Nanobody substitutions against a Streptomyces DSBA-like protein

The nanobody covers a largely helical surface on a DSBA-like thioredoxin domain-containing protein from Streptomyces. A short loop leads into a helix there, and exposed hydrophobic side chains lie among acidic ones. All structures here are models, and every binding outcome is predicted from them rather than measured.

Target sequence: MDNTTDSGTALPRVTLDVWCELQCPDCHRAQGDLRALHERYGDALEIRLRHFPLEKHKHAYAAAQAFEEAYAQGKGAPYARAVLGRTAELGERGEELLVEVARELGLDADELETALIDGRHLLVVDADQAEGKAIGVTGTPTYVIDGQRLDGGKSQEGLRERIEEIADRLLGR

Starting nanobody: EVQLVESGGGLVQTGDSLRLSCAASGSTSPILIMAWFRQAPGKQRELVARVMDDGDTLYADFAKVRFTISRDTAKQTVYLQMSSLRPEDTAVYYCAVQVGPKSYWGQGTQVTVSS

The two are predicted to dock like this:
Amino acid sequence: MDNTTDSGTALPRVTLDVWCELQCPDCHRAQGDLRALHERYGDALEIRLRHFPLEKHKHAYAAAQAFEEAYAQGKGAPYARAVLGRTAELGERGEELLVEVARELGLDADELETALIDGRHLLVVDADQAEGKAIGVTGTPTYVIDGQRLDGGKSQEGLRERIEEIADRLLGR
Amino acid sequence: EVQLVESGGGLVQTGDSLRLSCAASGSTSPILIMAWFRQAPGKQRELVARVMDDGDTLYADFAKVRFTISRDTAKQTVYLQMSSLRPEDTAVYYCAVQVGPKSYWGQGTQVTVSS
């Protein structure tokens, strides 16, 4: 507990970065484990979505920008879930699906469509991707916690348990 | 709190060259990306070029041959050297930078290319 004019100190926080993109079926499959981690750790574990659009997924870059707009409109998580549940359809329909999902969720879909064109979110997606490459991310999902990179692109088996082990150690549990 | 000051715009003739500058101030964290966008009358804004803190560049197709982006890390300044200008390059040119998770945008500088 500090004694400064700022109010007290929060509990220690551990950050889990999750490098993902919205056209990736493995990122869809990862959603259950991420929900379980959030339920177990609450505010002690900060789960951050980091964009890593894969070149083989033609619409992943646009989907990341659409997510940023949906997040700005207050529905980032529902938007990501909806798009991740439709990765094959995203591959076929591209931006049309991204705008349709926004409309289905009651977002300002015209503004989201404009955001896909005017580049307002381009730099944040580029920055995430560049950081991912610099720390060795090559596929999605990839988890980073305590400087340890855990590749989830081929298999999620045992990854949640390993993340819990690291988080428990850092939190002194 | 990052402030961007753009300069170098103006009225020029077809075929001329022009150099845009954008100085960033007020950042307490490294600037990861510096970029130029443009918006012609009646069109949506579009990327012209961006340069990463490691020097890696990306250009829009229309800019690859005629434009060069560069940055001076000591001055926290990004430049756009434009050559062989054409009337279709007429636009407001915007500086943008990425600092951590946040993008900052300049007010824009007008470039007008007369035939």
């Amino acid at each position: 507990m500090d004694n400064t004019t700022d109010s007290g100190t929060a509990l220690p926080r551990v950050t889990l970065d999750v490098w993902c993109e919205l056209q990736c079926p493995d990122c869809h499959r990862a959603q259950g484990d991420l929900r379980a981690l959030h339920e177990r750790y609450g505010d002690a574990l900060e789960i951050r979505l980091r964009h890593f659009p894969l070149e083989k997924h033609k619409h992943a870059y646009a989907a990341a920008q659409a997510f940023e707009e949906a997040y700005a409109q207050g529905k980032g998580a529902p938007y990501a879930r909806a798009v991740l549940g439709r990765t094959a359809e995203l591959g076929e329909r591209g931006e049309e699906l991204l705008v349709e999902v926004a409309r289905e969720l009651g977002l300002d879909a015209d503004e989201l469509e404009t955001a896909l064109i005017d580049g307002r979110h381009l730099l944040v997606v580029d920055a995430d991707q560049a950081e991912g490459k610099a720390i060795g991310v090559t596929g999605t999902p990839t988890y980073v916690i305590d400087g340890q990179r855990l590749d989830g692109g081929k298999s999620q088996e045992g990854l949640r348990e390993r993340i819990e082990e690291i988080a428990d150690r850092l939190l002194g549990r | 709190e990052v402030q961007l000051v753009e300069s170098g715009g103006g009225l020029v003739q077809t075929g001329d060259s022009l150099r845009l500058s954008c100085a960033a101030s007020g950042s307490t964290s490294p600037i990861l990306i510096m970029a130029w966008f443009r918006q012609a009358p009646g069109k949506q804004r579009e990327l012209v070029a961006r340069v990463m803190d490691d020097g890696d560049t990306l250009y829009a197709d229309f800019a690859k041959v005629r434009f060069t982006i560069s940055r001076d890390t000591a001055k926290q300044t990004v430049y756009l050297q434009m050559s062989s200008l054409r009337p279709e390059d007429t636009a407001v040119y915007y500086c943008a930078v990425q600092v951590g998770p946040k993008s900052y945008w300049g007010q824009g500088t007008q470039v007008t290319v007369s035939s």

Numbering runs sequentially along each chain, not by an antibody scheme. In the starting model, the nanobody's Ile33 (CDR1) lies against target Leu123, Asp126 and Ala127, and its Ala35 also meets Leu123. Arg50 (CDR2) forms a salt bridge with Asp126. Gln98 (CDR3) rests on Leu123, Val124 and Ala127 and hydrogen bonds to the Val124 backbone. From the framework, Phe37 contacts target Gly119, Gln44 contacts Ile117, and Arg45 lies along Asp118, hydrogen bonding to its backbone.

Each round alters the nanobody and is compared with the incumbent, the best design so far, which at first is the starting sequence.

Round 1 changes Ala35 to Val, and predicted binding is sharply reduced. The alanine's methyl group sits against target Leu123, whereas the valine variant has no reliable docked arrangement. Valine adds two methyl groups close to the backbone, and the likely reading is that there is no room for them. The substitution is dropped.

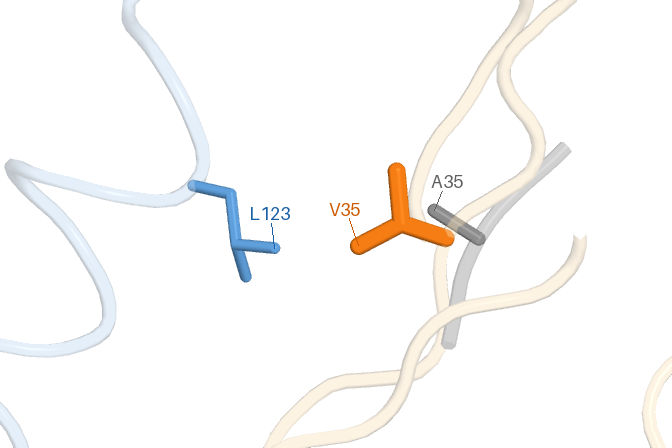
Ala35 to Val beside target Leu123, with the old side chain in gray, the new one in orange and the target in blue. These views use one predicted model apiece and draw its polar contacts as dashes; the text follows the consensus of the predictions, so the two can differ.

Round 2 takes Gln98 to Leu, which scores below the incumbent. Leucine keeps the contacts with target Leu123 and Val124 but loses Ala127 and the hydrogen bond to the Val124 backbone. A hydrocarbon side chain cannot satisfy a backbone polar group, which probably accounts for the cost. Gln98 stays.

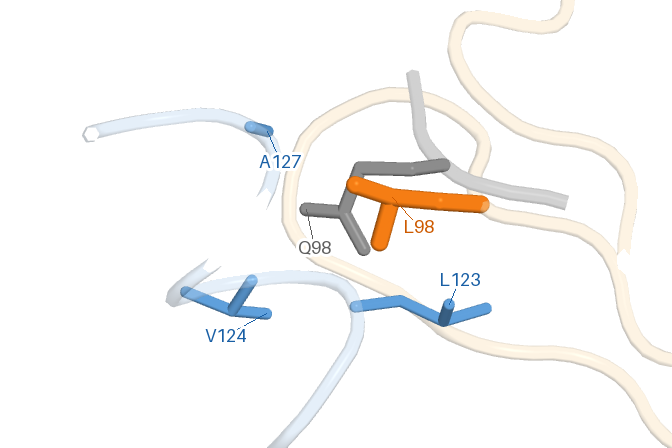
Gln98 to Leu, with target Leu123, Val124 and Ala127.

In round 3, Gln98 to Arg is computed to be strongly unfavorable. The model no longer settles on a binding position. Arginine can donate hydrogen bonds, but its longer, charged side chain may be unable to reach the target's Val124 backbone while fitting against Leu123 and Ala127 as glutamine does.

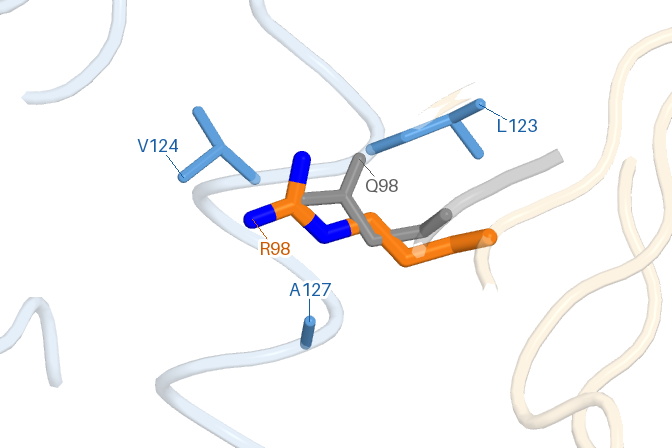
Gln98 to Arg, with target Leu123, Val124 and Ala127.

Round 4 substitutes Arg50 to Trp, and the modelled interaction gets much weaker. The CDR2 arginine pairs with target Asp126, and with tryptophan the placement of the nanobody becomes uncertain. A bulky, neutral ring cannot replace that salt bridge and may also crowd the neighboring helix.

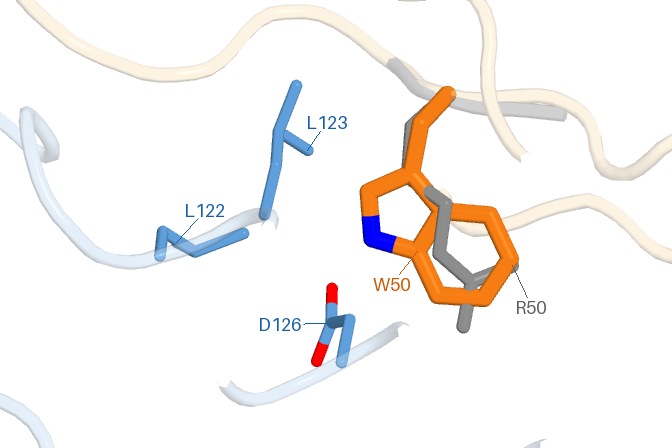
Arg50 to Trp, laid onto the earlier design's pose, with target Leu122, Leu123 and Asp126.

Round 5 tries Arg50 to Lys, which scores far below the incumbent. Although the positive charge is retained, no dependable complex emerges. Lysine is shorter and ends in a single amino group, while arginine's flat guanidinium can engage both oxygens of a carboxylate. Target Asp126 seems to need that reach or geometry as well as the charge.

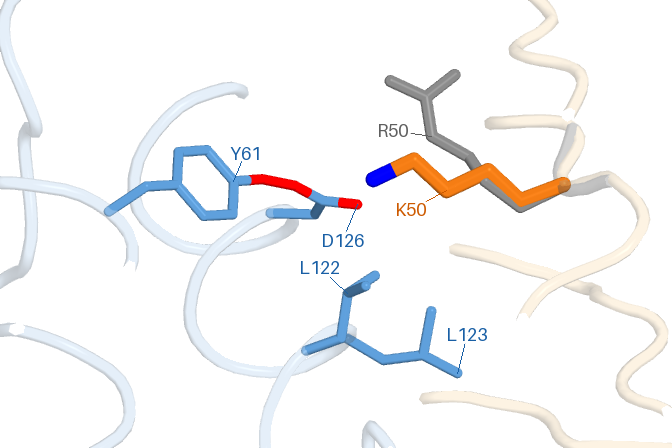
Arg50 to Lys, laid onto the earlier design's pose, with target Tyr61, Leu122, Leu123 and Asp126.

With Arg50 to Asn in round 6, predicted binding is greatly reduced. Asparagine is polar but short and uncharged, and this variant also lacks a credible docking. An aromatic, a basic and a neutral polar replacement all fare alike, which points to a specific fit between arginine and target Asp126. Arg50 stays.

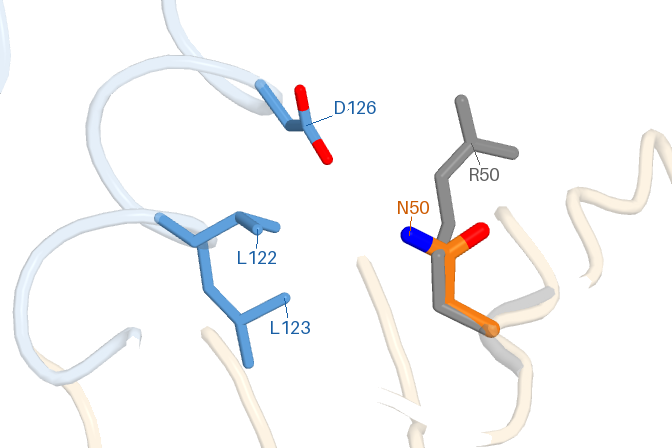
Arg50 to Asn, laid onto the earlier design's pose, with target Leu122, Leu123 and Asp126.

Round 7 combines Arg50 to Lys with Ala96 to Met, and the pair is computed to be highly unfavorable. Ala96, at the base of CDR3, only grazes target Leu123 in the incumbent, and the variant cannot be placed with confidence. Lysine alone already has this effect, so all that can be said of methionine is that it does not compensate.

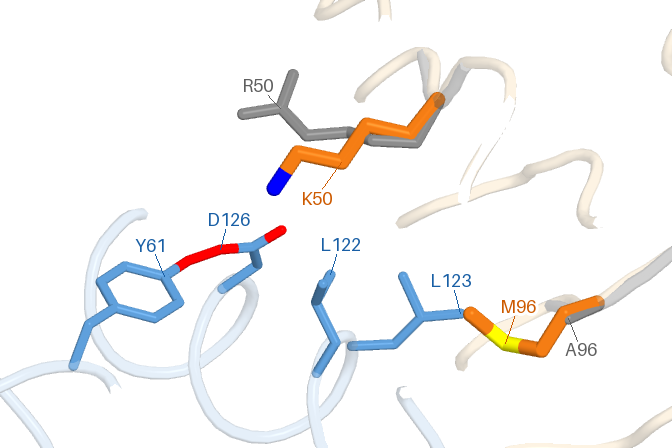
Arg50 to Lys and Ala96 to Met, laid onto the earlier design's pose, with target Tyr61, Leu122, Leu123 and Asp126.

Round 8 pairs Val97 to Ile with Gln98 to Met, and the modelled interaction becomes far weaker. Isoleucine brushes target Leu123 just as valine does. Methionine keeps Leu123 and Val124 but gives up Ala127 and the backbone hydrogen bond, as leucine does in round 2. The contacts do not explain why this drop is larger, and the two substitutions cannot be separated.

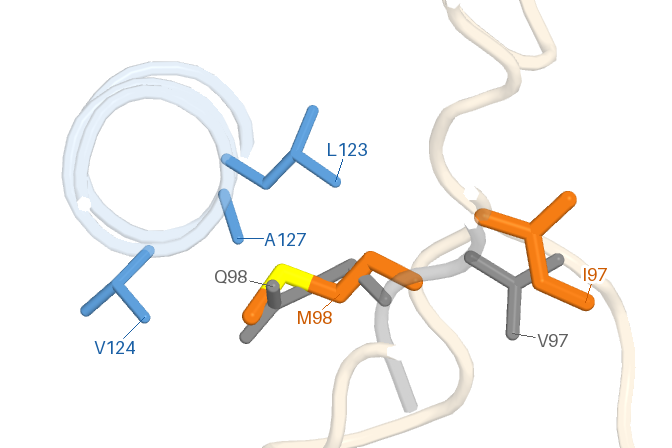
Gln98 to Met and Val97 to Ile, with target Leu123, Val124 and Ala127.

In round 9, Gln98 to Glu scores far below the incumbent. Glutamate has nearly the shape of glutamine, yet the model finds no convincing way to dock it. If the amide donates its hydrogen bond to the carbonyl of target Val124, a carboxylate could not do the same, and it would also put a charge against hydrophobic residues. Glutamine is retained.

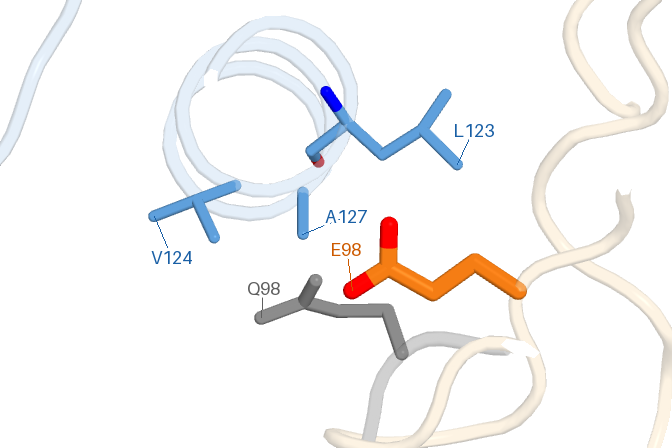
Gln98 to Glu, with target Leu123, Val124 and Ala127.

Round 10 changes Pro101 to Gly, and predicted binding is heavily reduced. This CDR3 proline has only a glancing contact with target Val124, too little to explain why the variant loses a well-defined binding position. Glycine is unusually flexible and has no side chain, so it may loosen the loop while offering the target nothing in return.

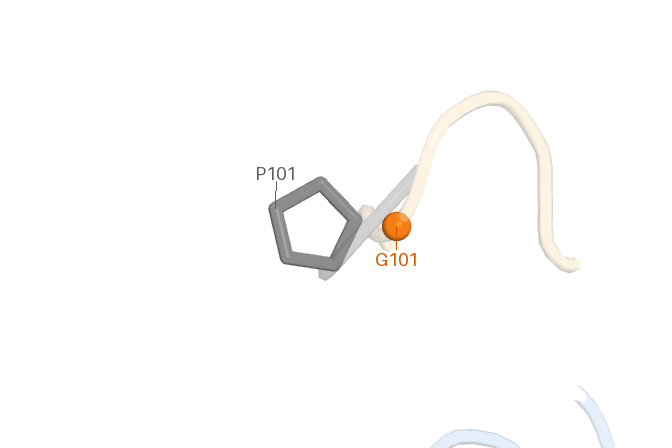
Pro101 to Gly, with no target residue close enough to be drawn.

Round 11 makes the substitution Ala96 to Phe, which is computed to be very unfavorable. The alanine lies at the fringe of target Leu123, and the phenylalanine variant yields no trustworthy complex. A light contact need not mean spare room, and the ring may collide with the helix or displace neighboring nanobody side chains. The starting design remains the incumbent.

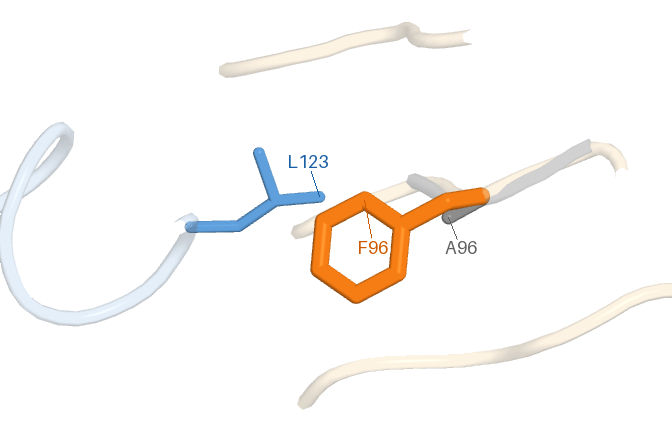
Ala96 to Phe, laid onto the earlier design's pose, with target Leu123.

Round 12 changes Lys102 to Glu, and the modelled interaction gets much stronger. Neither residue at this CDR3 position holds a steady contact with the target. Elsewhere, framework Leu47 comes to rest on target Leu122, while Gln98 loses its contact with Ala127. The charge reversal may alter how the loop sits and so reseat the nanobody, but no direct contact explains the gain. This variant becomes the incumbent, and Glu102 is carried forward.

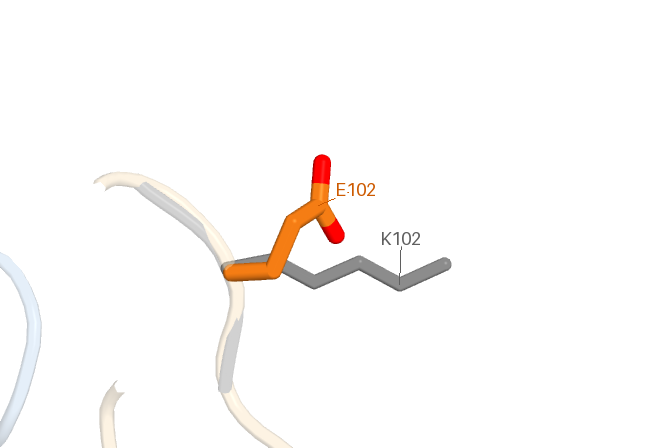
Lys102 to Glu, with no target residue close enough to be drawn.

In round 13, Leu32 to Pro scores below the new incumbent. The CDR1 leucine skims target Ala127, whereas proline makes no lasting contact, and the nanobody shifts. Its Phe37 moves from target Gly119 to Leu123, Glu46 meets Asp118, and Leu47 forms a backbone-to-backbone hydrogen bond with Asp118. Meanwhile Ile33 leaves target Leu123 and Gln44 leaves Ile117. Proline may reshape CDR1, and the new contacts apparently do not repay those lost. Leu32 stays.

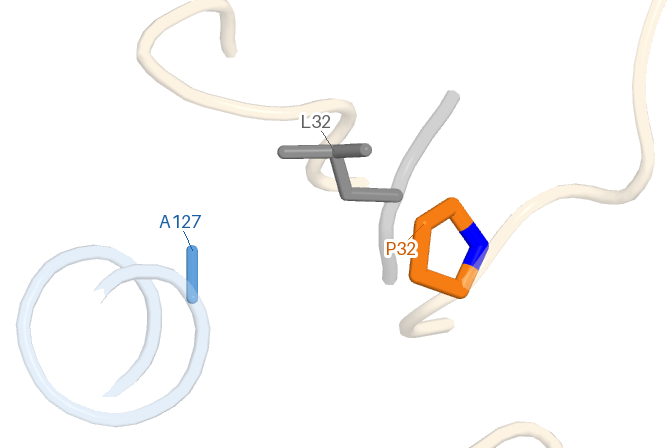
Leu32 to Pro, with target Ala127.

Round 14 joins Ile33 to Gln with Ser103 to Asn, and predicted binding is severely reduced. In the incumbent, Ile33 spans target Leu123, Asp126 and Ala127, while Ser103 in CDR3 lightly touches Arg120, Leu123 and Val124. The variant's docking is unresolved. A polar amide in place of the hydrophobic isoleucine is a plausible cause, but the asparagine may contribute too.

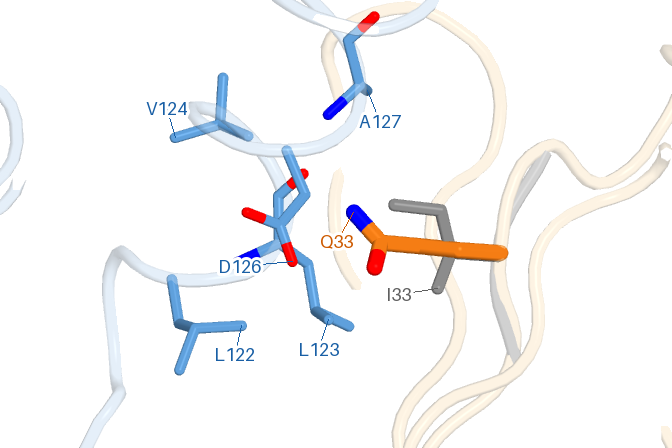
Ile33 to Gln, laid onto the earlier design's pose, with target Leu122, Leu123, Val124, Asp126 and Ala127.

Round 15 brings Ile33 to Leu together with Pro101 to Gln, a combination that scores far below the incumbent. No secure binding position is found. Leucine keeps the hydrophobic character but branches differently, which could spoil the fit on target Leu123 and Ala127. Glutamine could instead be disturbing CDR3 near target Val124. Neither is tested alone, and both are dropped.

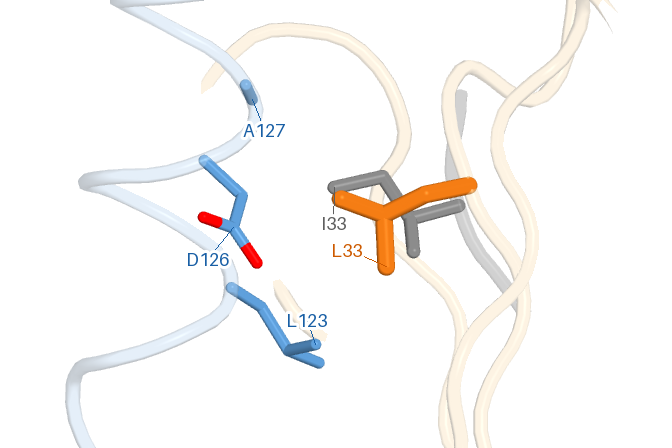
Ile33 to Leu, with target Leu123, Asp126 and Ala127.

Round 16 combines Thr57 to Ala with Pro101 to Arg, and predicted binding is improved. Position 57 in CDR2 has no persistent target contact before or after. Where proline only grazes target Val124, arginine forms salt bridges with target Glu68 and Asp128, though it also approaches the like charge of the target's own Arg50. The salt bridges are the likeliest source of the gain, since neither glycine nor glutamine could form them, but a contribution from Ala57 cannot be excluded. Both substitutions are kept.

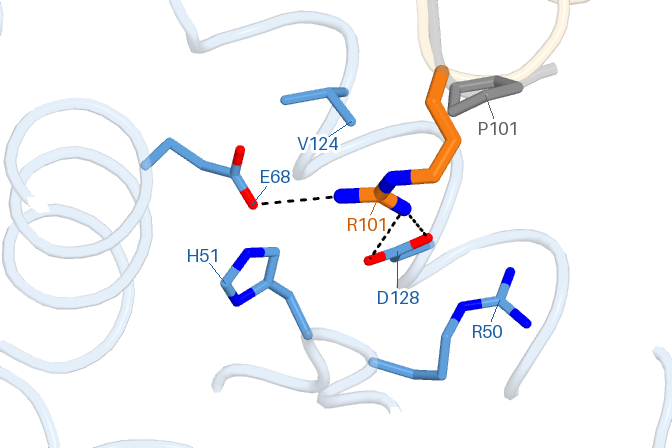
Pro101 to Arg, with target Arg50, His51, Glu68, Val124 and Asp128.

The best design overall carries Thr57 to Ala, Pro101 to Arg and Lys102 to Glu. It scores far above the start, and its interface is modelled with confidence.

Final nanobody: EVQLVESGGGLVQTGDSLRLSCAASGSTSPILIMAWFRQAPGKQRELVARVMDDGDALYADFAKVRFTISRDTAKQTVYLQMSSLRPEDTAVYYCAVQVGRESYWGQGTQVTVSS

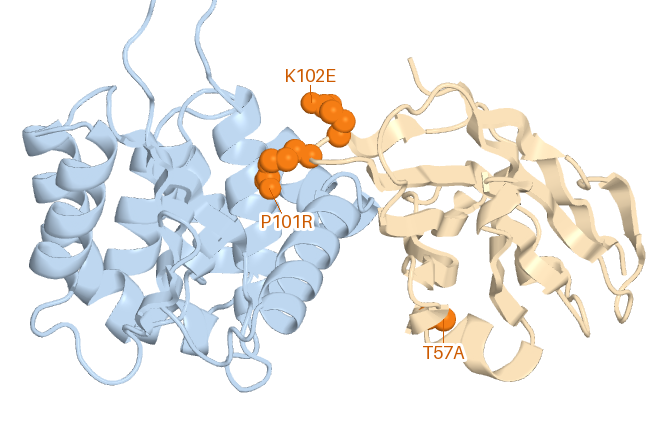
The whole final complex, with the target in pale blue, the nanobody in pale orange and the side chains that differ from the start as orange spheres.

The predictions favor a binder that fits closely around target Leu123 and pairs arginines with the surrounding acids. On the nanobody, that means small alanines at 35 and 96 and probably isoleucine at 33, although that position is only varied alongside others. Position 50 calls for arginine, which bridges to target Asp126 and in the final model also rests on Leu123. Position 98 calls for glutamine, whose neutral amide bonds to the target's Val124 backbone. In CDR3, glutamate is favored over lysine at 102, apparently indirectly, and arginine at 101, tested only with Ala57, extends the interface to target Glu68 and Asp128.

The framework supplies the rest, though no round varies it. Phe37 covers target Gly119, Gln44 meets Ile117, Arg45 makes a hydrogen bond and a salt bridge with Asp118, Leu47 lies on Leu122, and Trp105 rests on Gly119 and Arg120.

The models argue against extra bulk at nanobody positions 35 and 96, hydrophobic or charged replacements at 98, proline at 32 and glycine at 101. They also disfavor every replacement tried for the nanobody's Arg50, including lysine, despite its matching charge.